Scientist: The target is the NIF system FeS cluster assembly NifU N-terminal domain-containing protein from Desulfovibrionaceae.

Target sequence: MNAEATTAKTRLTVKPLDNYTIEGTSECSACGRAVKMQLLIENDIIVDAGGTVESCGYSRECMAALCATVKGMSVLDAQTVSSEDFQPLMTRVIEKLGCDNWCVAALRIALRNYRLREAA

Starting minibinder sequence: GGDIDNLSEEDVRVIAEEFDAEDEDGRNFLKMMLKIVREDPSAIEEFSEHLLSEEARAAFERAVNRYVFGQ

A model of the two together, with the target as the first chain:
């Protein structure tokens, strides 16, 4: 095992899900590219989360941290997640960039889409 | 000042590397940082303090001077 890998803070990465229940998309003002959150939901529990952020590593790390934070939450609890909940998982936080807000927006859109589809 | 749509290619490349982005995405990222600074100059210090490489800090500061302060 590579000892250097076990002693260094590792930047989280995000991958799209092969299978998911719902998605939400917002647009990152930083890069003008879409930010997509994907959720696999079973019995109102988020059992997996993923997404796509192709613009830059900082925004990908924001999404990865958010995905890690919401996995295992109920959809109800996930509606209250904010940047402060996942920032501790990030290697650095640059709040004035605002990339984390667009990731949260994508999550909230995904959760709204889920609620609307379930009510239909 | 300078035209934010005609950023220095050297600055773009350095910022792209800092943020693990392709050059075109790095251009949009630097452009966004400059737009934020135009609206909120206190962002200069926050961005400078959180850029990891000295090269990225220098590129950002050059871009601010040229494209925000017109130098």
């Amino acid at each position: 095992m590579n000892a250097e890998a076990t002693t260094a803070k590792t930047r989280l990465t995000v991958k799209p899900l092969d299978n998911y229940t719902i998605e939400g998309t917002s647009e990152c003002s930083a890069c003008g590219r879409a930010v997509k959150m994907q959720l696999l939901i079973e019995n109102d529990i988020i059992v997996d989360a993923g997404g796509t952020v192709e613009s830059c590593g900082y925004s990908r790390e924001c999404m990865a941290a958010l995905c890690a934070t919401v996995k295992g939450m109920s959809v109800l609890d996930a509606q209250t997640v904010s940047s402060e909940d996942f920032q501790p998982l990030m290697t650095r936080v640059i709040e004035k960039l605002g990339c984390d807000n667009w990731c949260v927006a994508a999550l909230r859109i995904a959760l709204r889409n889920y609620r609307l589809r379930e009510a239909a | 000042g300078g035209d934010i749509d005609n950023l220095s290619e050297e600055d773009v490349r350095v910022i792209a590397e800092e943020f693990d982005a392709e050059d075109e995405d790095g251009r949009n990222f630097l452009k966004m940082m400059l737009k934020i600074v135009r609206e909120d100059p206190s962002a200069i210090e926050e961005f400078s303090e959180h850029l990891l490489s000295e090269e990225a800090r220098a590129a950002f500061e050059r871009a601010v001077n040229r494209y925000v302060f017109g130098q």

All structures and binding outcomes here are computational predictions, and none has been measured.

What does the binder edit F29M do?

Colleague: It raises predicted affinity, so this mutant becomes the parent sequence. In the binder's second helix, Phe29 lies against the target's Cys56 and Leu97, whereas methionine keeps only the Cys56 contact. A flexible side chain may fit there more easily than a rigid ring, though the contacts alone don't explain the gain.

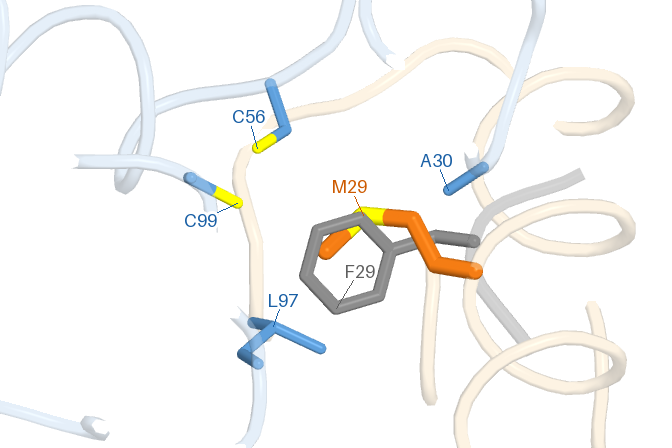
F29M near the target's Ala30, Cys56, Leu97 and Cys99, with the old side chain gray, the new one orange and target residues blue. Only one of the repeated predictions is pictured each time, with dashes for its possible hydrogen bonds; the text goes by what most predictions agree on, which may be fewer bonds.

Scientist: What about L52E, in a binder loop?

Colleague: Predicted affinity is higher, and the edit joins F29M in the parent sequence. Leucine simply rests against the target's Arg92. Glutamate keeps that contact and forms salt bridges with the target's Arg11 and Arg92, so a polar side chain seems better suited to this charged patch. Elsewhere, binder Glu24 gains a salt bridge to target Arg33.

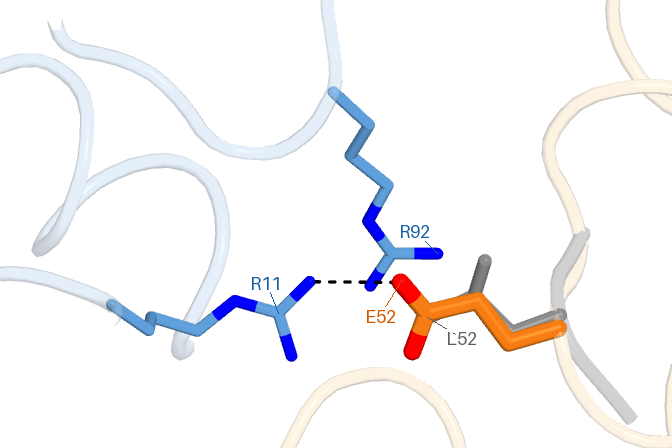
L52E beside the target's Arg11 and Arg92.

Scientist: How does a mutant with both D5E and E52R compare?

Colleague: Its predicted affinity is about the same, so the parent sequence stays. Binder loop position 5 has no lasting target contact with either side chain. Arg52 gives up the salt bridges and brings positive charge near the target's Arg11 and Arg92. It still leans on Arg92, however, and adds a hydrogen bond to target Thr91, which may compensate.

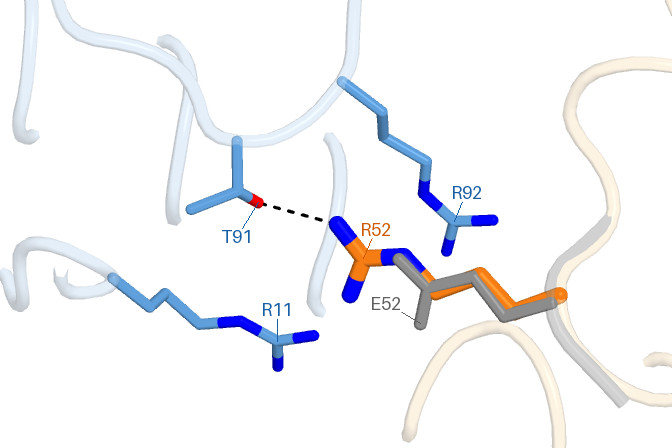
E52R with the target's Arg11, Thr91 and Arg92.

Scientist: And H50R, in the binder's third helix?

Colleague: Predicted affinity hardly moves, and the edit isn't kept. Like histidine, arginine touches target Ile94 and uses its backbone to hydrogen-bond with target Arg92. It adds a hydrogen bond to the backbone of target Val93, while binder Glu24 loses its salt bridge to target Arg33. The gain and loss may cancel.

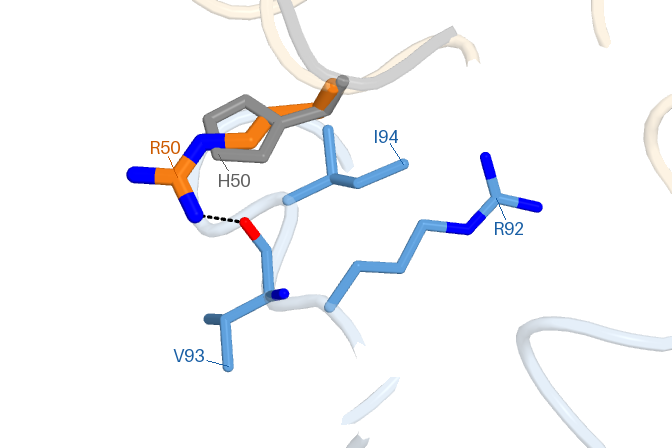
H50R alongside the target's Arg92, Val93 and Ile94.

Scientist: What does E52R do by itself?

Colleague: It leaves predicted affinity essentially unchanged, and Glu52 stays. Arginine again trades the salt bridges for a hydrogen bond to target Thr91, and the backbone of binder Glu18 gains one to target Arg92. Since reversing the charge is tolerated, the benefit of L52E may come from making polar contacts of some kind, more than from negative charge itself.

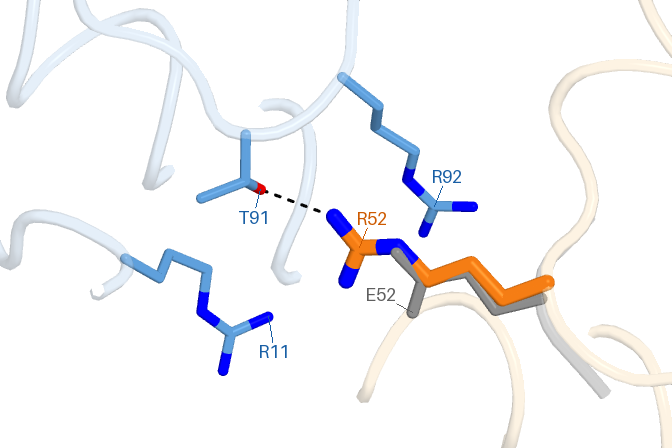
The single edit E52R near the target's Arg11, Thr91 and Arg92.

Scientist: What happens when F19L and D20V are combined?

Colleague: Predicted affinity is far lower, and neither edit is kept. In the parent sequence, Phe19 in the first helix nestles against the target's Tyr58, Arg92 and Ile94 and shares a backbone hydrogen bond with target Gly57. Binder Asp20, in the following loop, holds target Arg60 through a salt bridge and a backbone hydrogen bond. Leucine offers less surface and valine has no charge, so either could be responsible. The mutant can't be placed reliably on the target, leaving its contacts unknown.

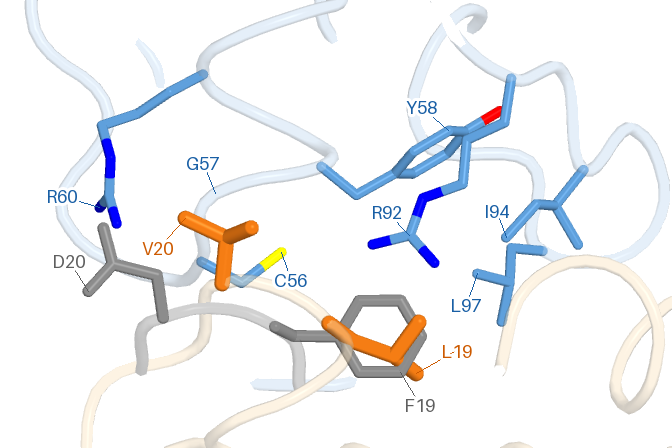
F19L and D20V laid onto the parent sequence's pose, with the target's Gly57, Tyr58, Arg60, Arg92 and Ile94.

Scientist: How about N28I together with E52Y?

Colleague: That pair lowers predicted affinity sharply, so the parent sequence stands. In the second helix, binder Asn28 touches target Cys31, while isoleucine meets the target's Arg33 and Ser55 instead. Tyr52 stays against target Arg92 but cannot form salt bridges. Despite some new contacts elsewhere, binder Asp20 loses its salt bridge to target Arg60, and binder Asp25 its packing against target Arg33. The effects of the two edits can't be separated here.

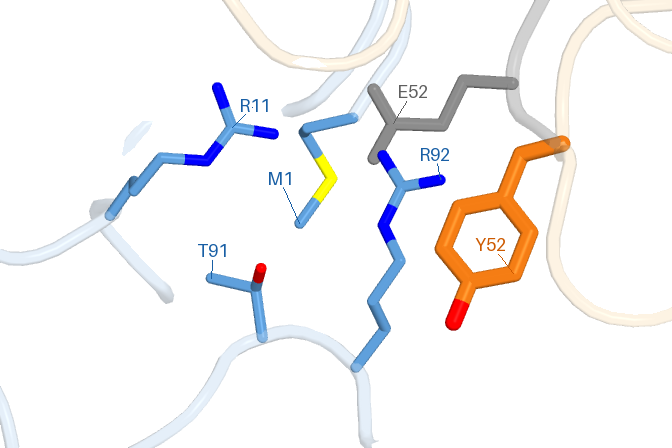
E52Y among the target's Met1, Arg11, Thr91 and Arg92.

Scientist: What is the outcome for E46K?

Colleague: A much lower predicted affinity, so Glu46 stays. From the binder's third helix, this glutamate hydrogen-bonds to the backbone of the target's Glu95 and Lys96 and lies along Lys96. Lysine cannot accept such hydrogen bonds and would put like charges together. That is a plausible cause, although the mutant has no dependable modelled position to check it against.

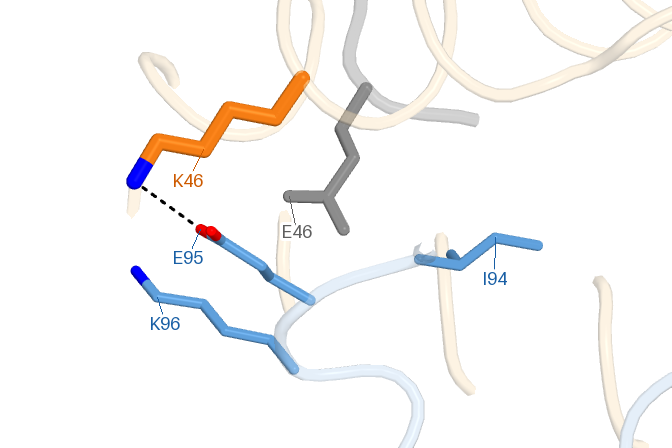
E46K next to the target's Ile94, Glu95 and Lys96.

Scientist: Where does N28H leave things?

Colleague: Predicted affinity is lower, and the mutant is set aside. Histidine retains the contact with target Cys31 and also touches and hydrogen-bonds to target Arg33. Meanwhile, binder Asp25 no longer rests against Arg33, and binder Glu52 loses its salt bridge to target Arg92. The new contacts may come at the expense of more useful ones.

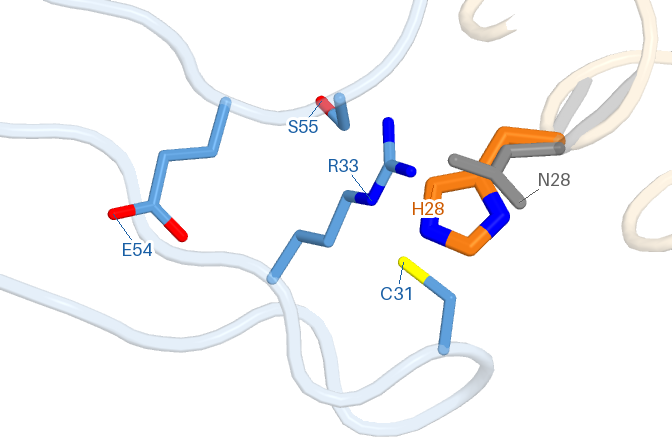
N28H with the earlier binder laid onto the new pose, showing the target's Cys31, Arg33, Glu54 and Ser55.

Scientist: Suppose F47I is paired with E52R?

Colleague: Predicted affinity falls a long way, and neither edit carries forward. Phe47, in the binder's third helix, sits against the target's Ile94, Lys96 and Leu97, but isoleucine only grazes Ile94 and Leu97. Arg52 makes the same contacts as before. Because E52R alone is neutral, the likely cause is losing the ring that covers this largely nonpolar surface.

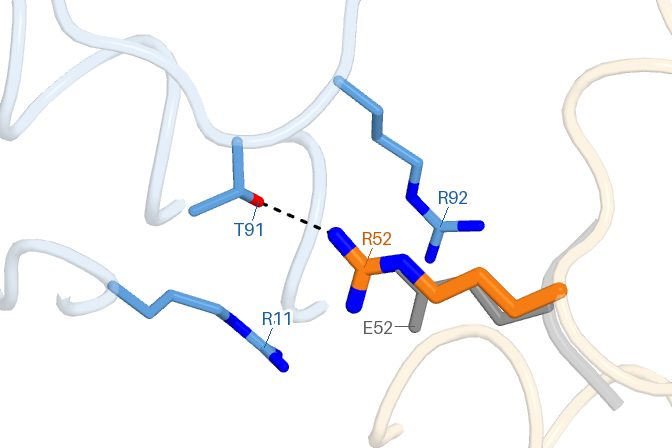
E52R in this double mutant, with the target's Arg11, Thr91 and Arg92.

Scientist: What do F19A and L51G do together?

Colleague: They give a far lower predicted affinity, so the parent sequence is unchanged. No trustworthy bound arrangement emerges. Alanine removes the ring that meets the target's Tyr58, Arg92 and Ile94, whereas binder Leu51 only brushes Arg92 from its loop. Both mutants lacking Phe19 fare badly, which suggests the ring matters, but each has another edit, and glycine could loosen the loop.

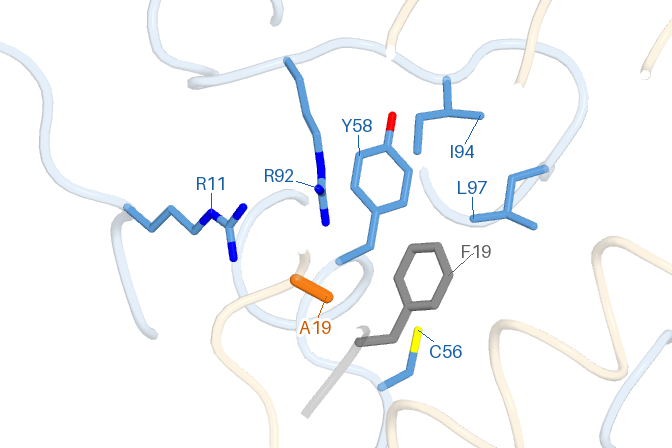
F19A with the target's Cys56, Tyr58, Arg92, Ile94 and Leu97.

Scientist: And tryptophan at binder position 28, N28W?

Colleague: Predicted affinity is much lower, and the edit is dropped. Tryptophan keeps the contact with target Cys31 and extends to target Arg33, which loses its salt bridge with binder Glu24 and its packing with binder Asp25. Isoleucine and histidine also reach Arg33, so crowding that arginine may be a shared problem.

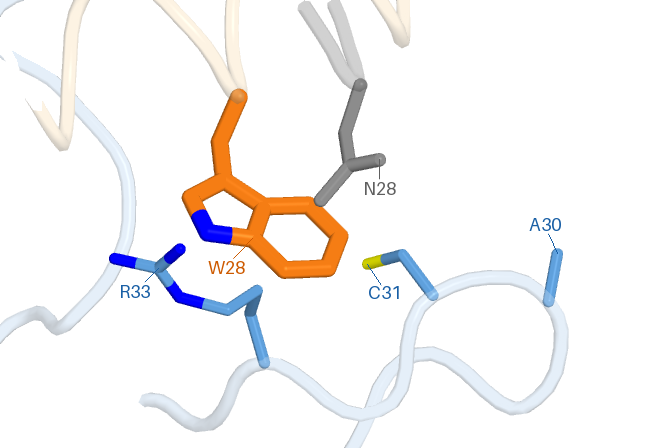
N28W beside the target's Ala30, Cys31 and Arg33.

Scientist: How does E24G with E52R fare?

Colleague: The mutant has lower predicted affinity and isn't kept. Glycine removes the salt bridge from binder position 24 to target Arg33 and may also destabilize the second helix. Arg52 hydrogen-bonds to target Thr91, now including its backbone. Binder Asp20 switches its salt bridge from target Arg60 to Arg11, and binder Asp25 loses its packing against Arg33. With E52R neutral alone, E24G is the likelier cause.

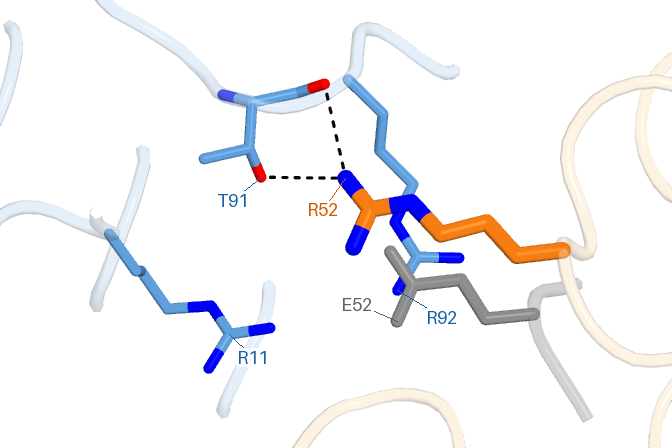
E52R in the mutant that also carries E24G, near the target's Arg11, Thr91 and Arg92.

Scientist: What comes of I4L?

Colleague: There is no real change in predicted affinity, so Ile4 stays. Neither side chain makes a persistent target contact from this binder loop, which fits the lack of effect.

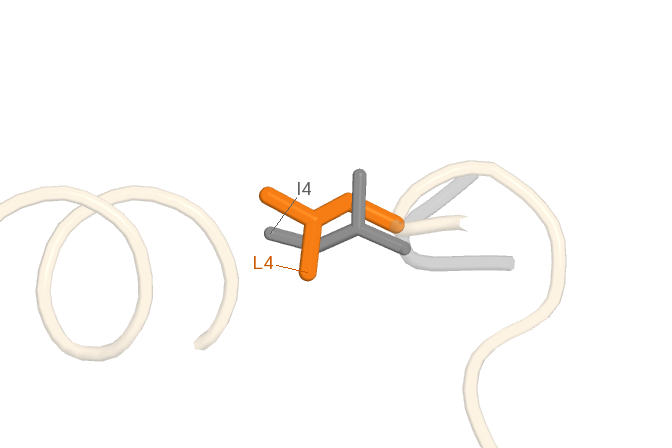
I4L, with no target residue near enough to be drawn.

Scientist: What about N28H combined with M32Y?

Colleague: Predicted affinity is higher, and both edits enter the parent sequence. In the binder's second helix, Tyr32 keeps methionine's contacts with the target's Ala30 and Leu97 and also reaches Ser29. His28 still touches target Cys31, but here it hydrogen-bonds to the backbone of target Ala30 and leaves Arg33 alone. Binder Met29 gains a backbone-to-backbone hydrogen bond with Ala30, and the binder's Phe19 and Met33 now meet Leu97.

Since N28H alone lowers predicted affinity, M32Y makes the difference, perhaps because its broad ring seats the helix differently against the target loop. Whether tyrosine would help without histidine is unknown.

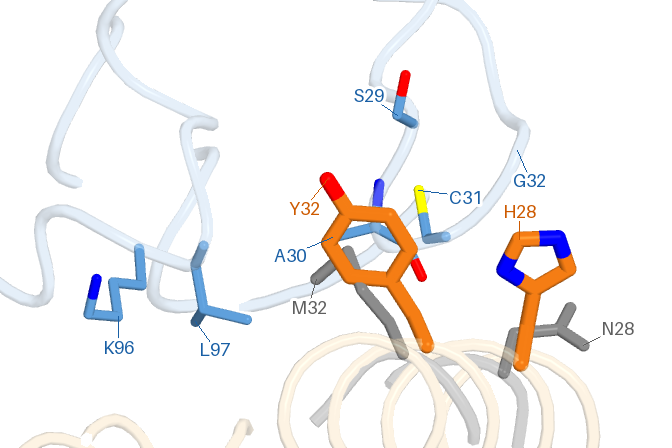
M32Y and N28H with the target's Ser29, Ala30, Cys31, Gly32, Lys96 and Leu97.

Scientist: How does L51M compare with that parent sequence?

Colleague: The two are about level in predicted affinity, and Leu51 stays. Both side chains only skim target Arg92, so exchanging these similarly sized nonpolar residues probably alters little at the interface.

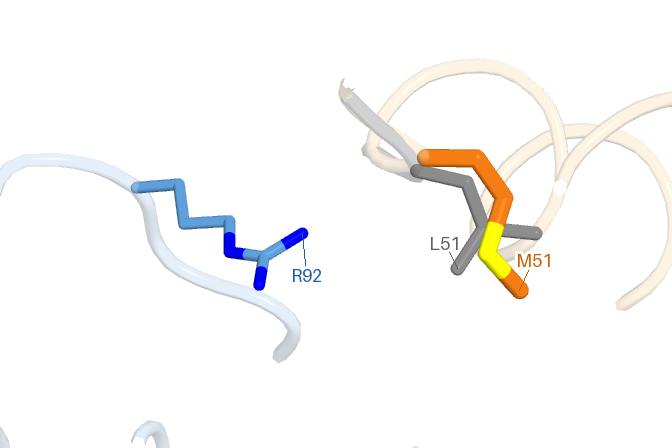
L51M near the target's Arg92.

Scientist: And A21Y together with I36Y?

Colleague: Predicted affinity drops steeply, and neither edit is adopted. Binder Ala21 sits in a loop against target Cys56, while Ile36, in the second helix, makes only glancing contact with target Lys96. Tyrosine may be too bulky for the alanine's space, but the mutant's placement is too uncertain to show that, and either edit could be responsible.

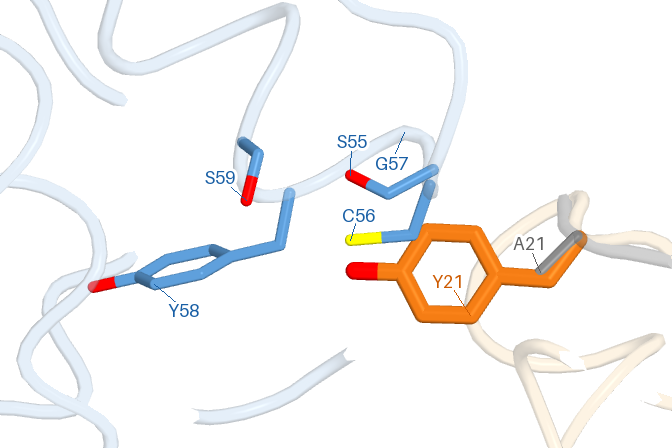
A21Y laid onto the parent sequence's pose, with the target's Ser55, Cys56, Gly57, Tyr58 and Ser59.

Scientist: Which design comes out best overall?

Colleague: The one carrying N28H, F29M, M32Y and L52E. Its predicted affinity is far higher than the starting design's, and its interface is modelled with confidence.

Final sequence: GGDIDNLSEEDVRVIAEEFDAEDEDGRHMLKYMLKIVREDPSAIEEFSEHLESEEARAAFERAVNRYVFGQ

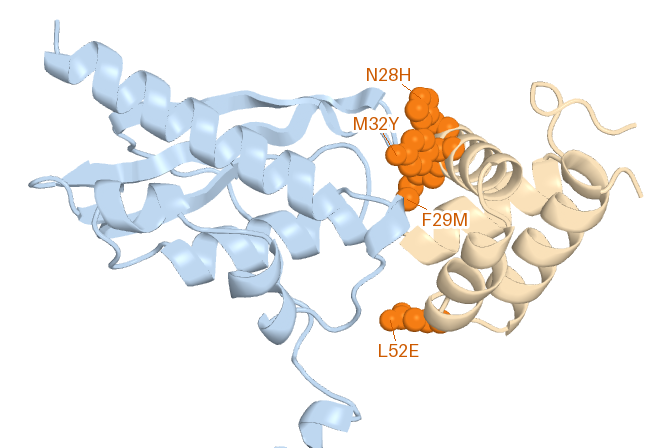
The whole final complex, with the target pale blue, the binder pale orange and side chains that differ from the start as orange spheres.

Scientist: So what does this target want from a binder?

Colleague: The predictions favor a nonpolar center, with the binder's Phe19 and Phe47 covering the target's Ile94 and Leu97. Beside it, they favor flexible Met29 against target Cys56, and Tyr32 paired with His28 along the target loop from Ser29 to Cys31.

Around that center, the favored design sets acidic side chains against the target's basic ones: binder Glu18 with Arg92, Asp20 with Arg60, Asp25 with Arg33 and Asp40 with Lys96. Binder Glu46 supplies a hydrogen-bond acceptor for the target backbone at Glu95 and Lys96. Binder position 52 seems to need a long polar side chain, with glutamate and arginine doing about equally well.

The predictions argue against lysine at binder position 46, a smaller side chain at 47, glycine at 24, and residues at 28 that crowd target Arg33. Less certainly, because those edits come in pairs, they disfavor shrinking Phe19, removing the charge of Asp20 or enlarging Ala21.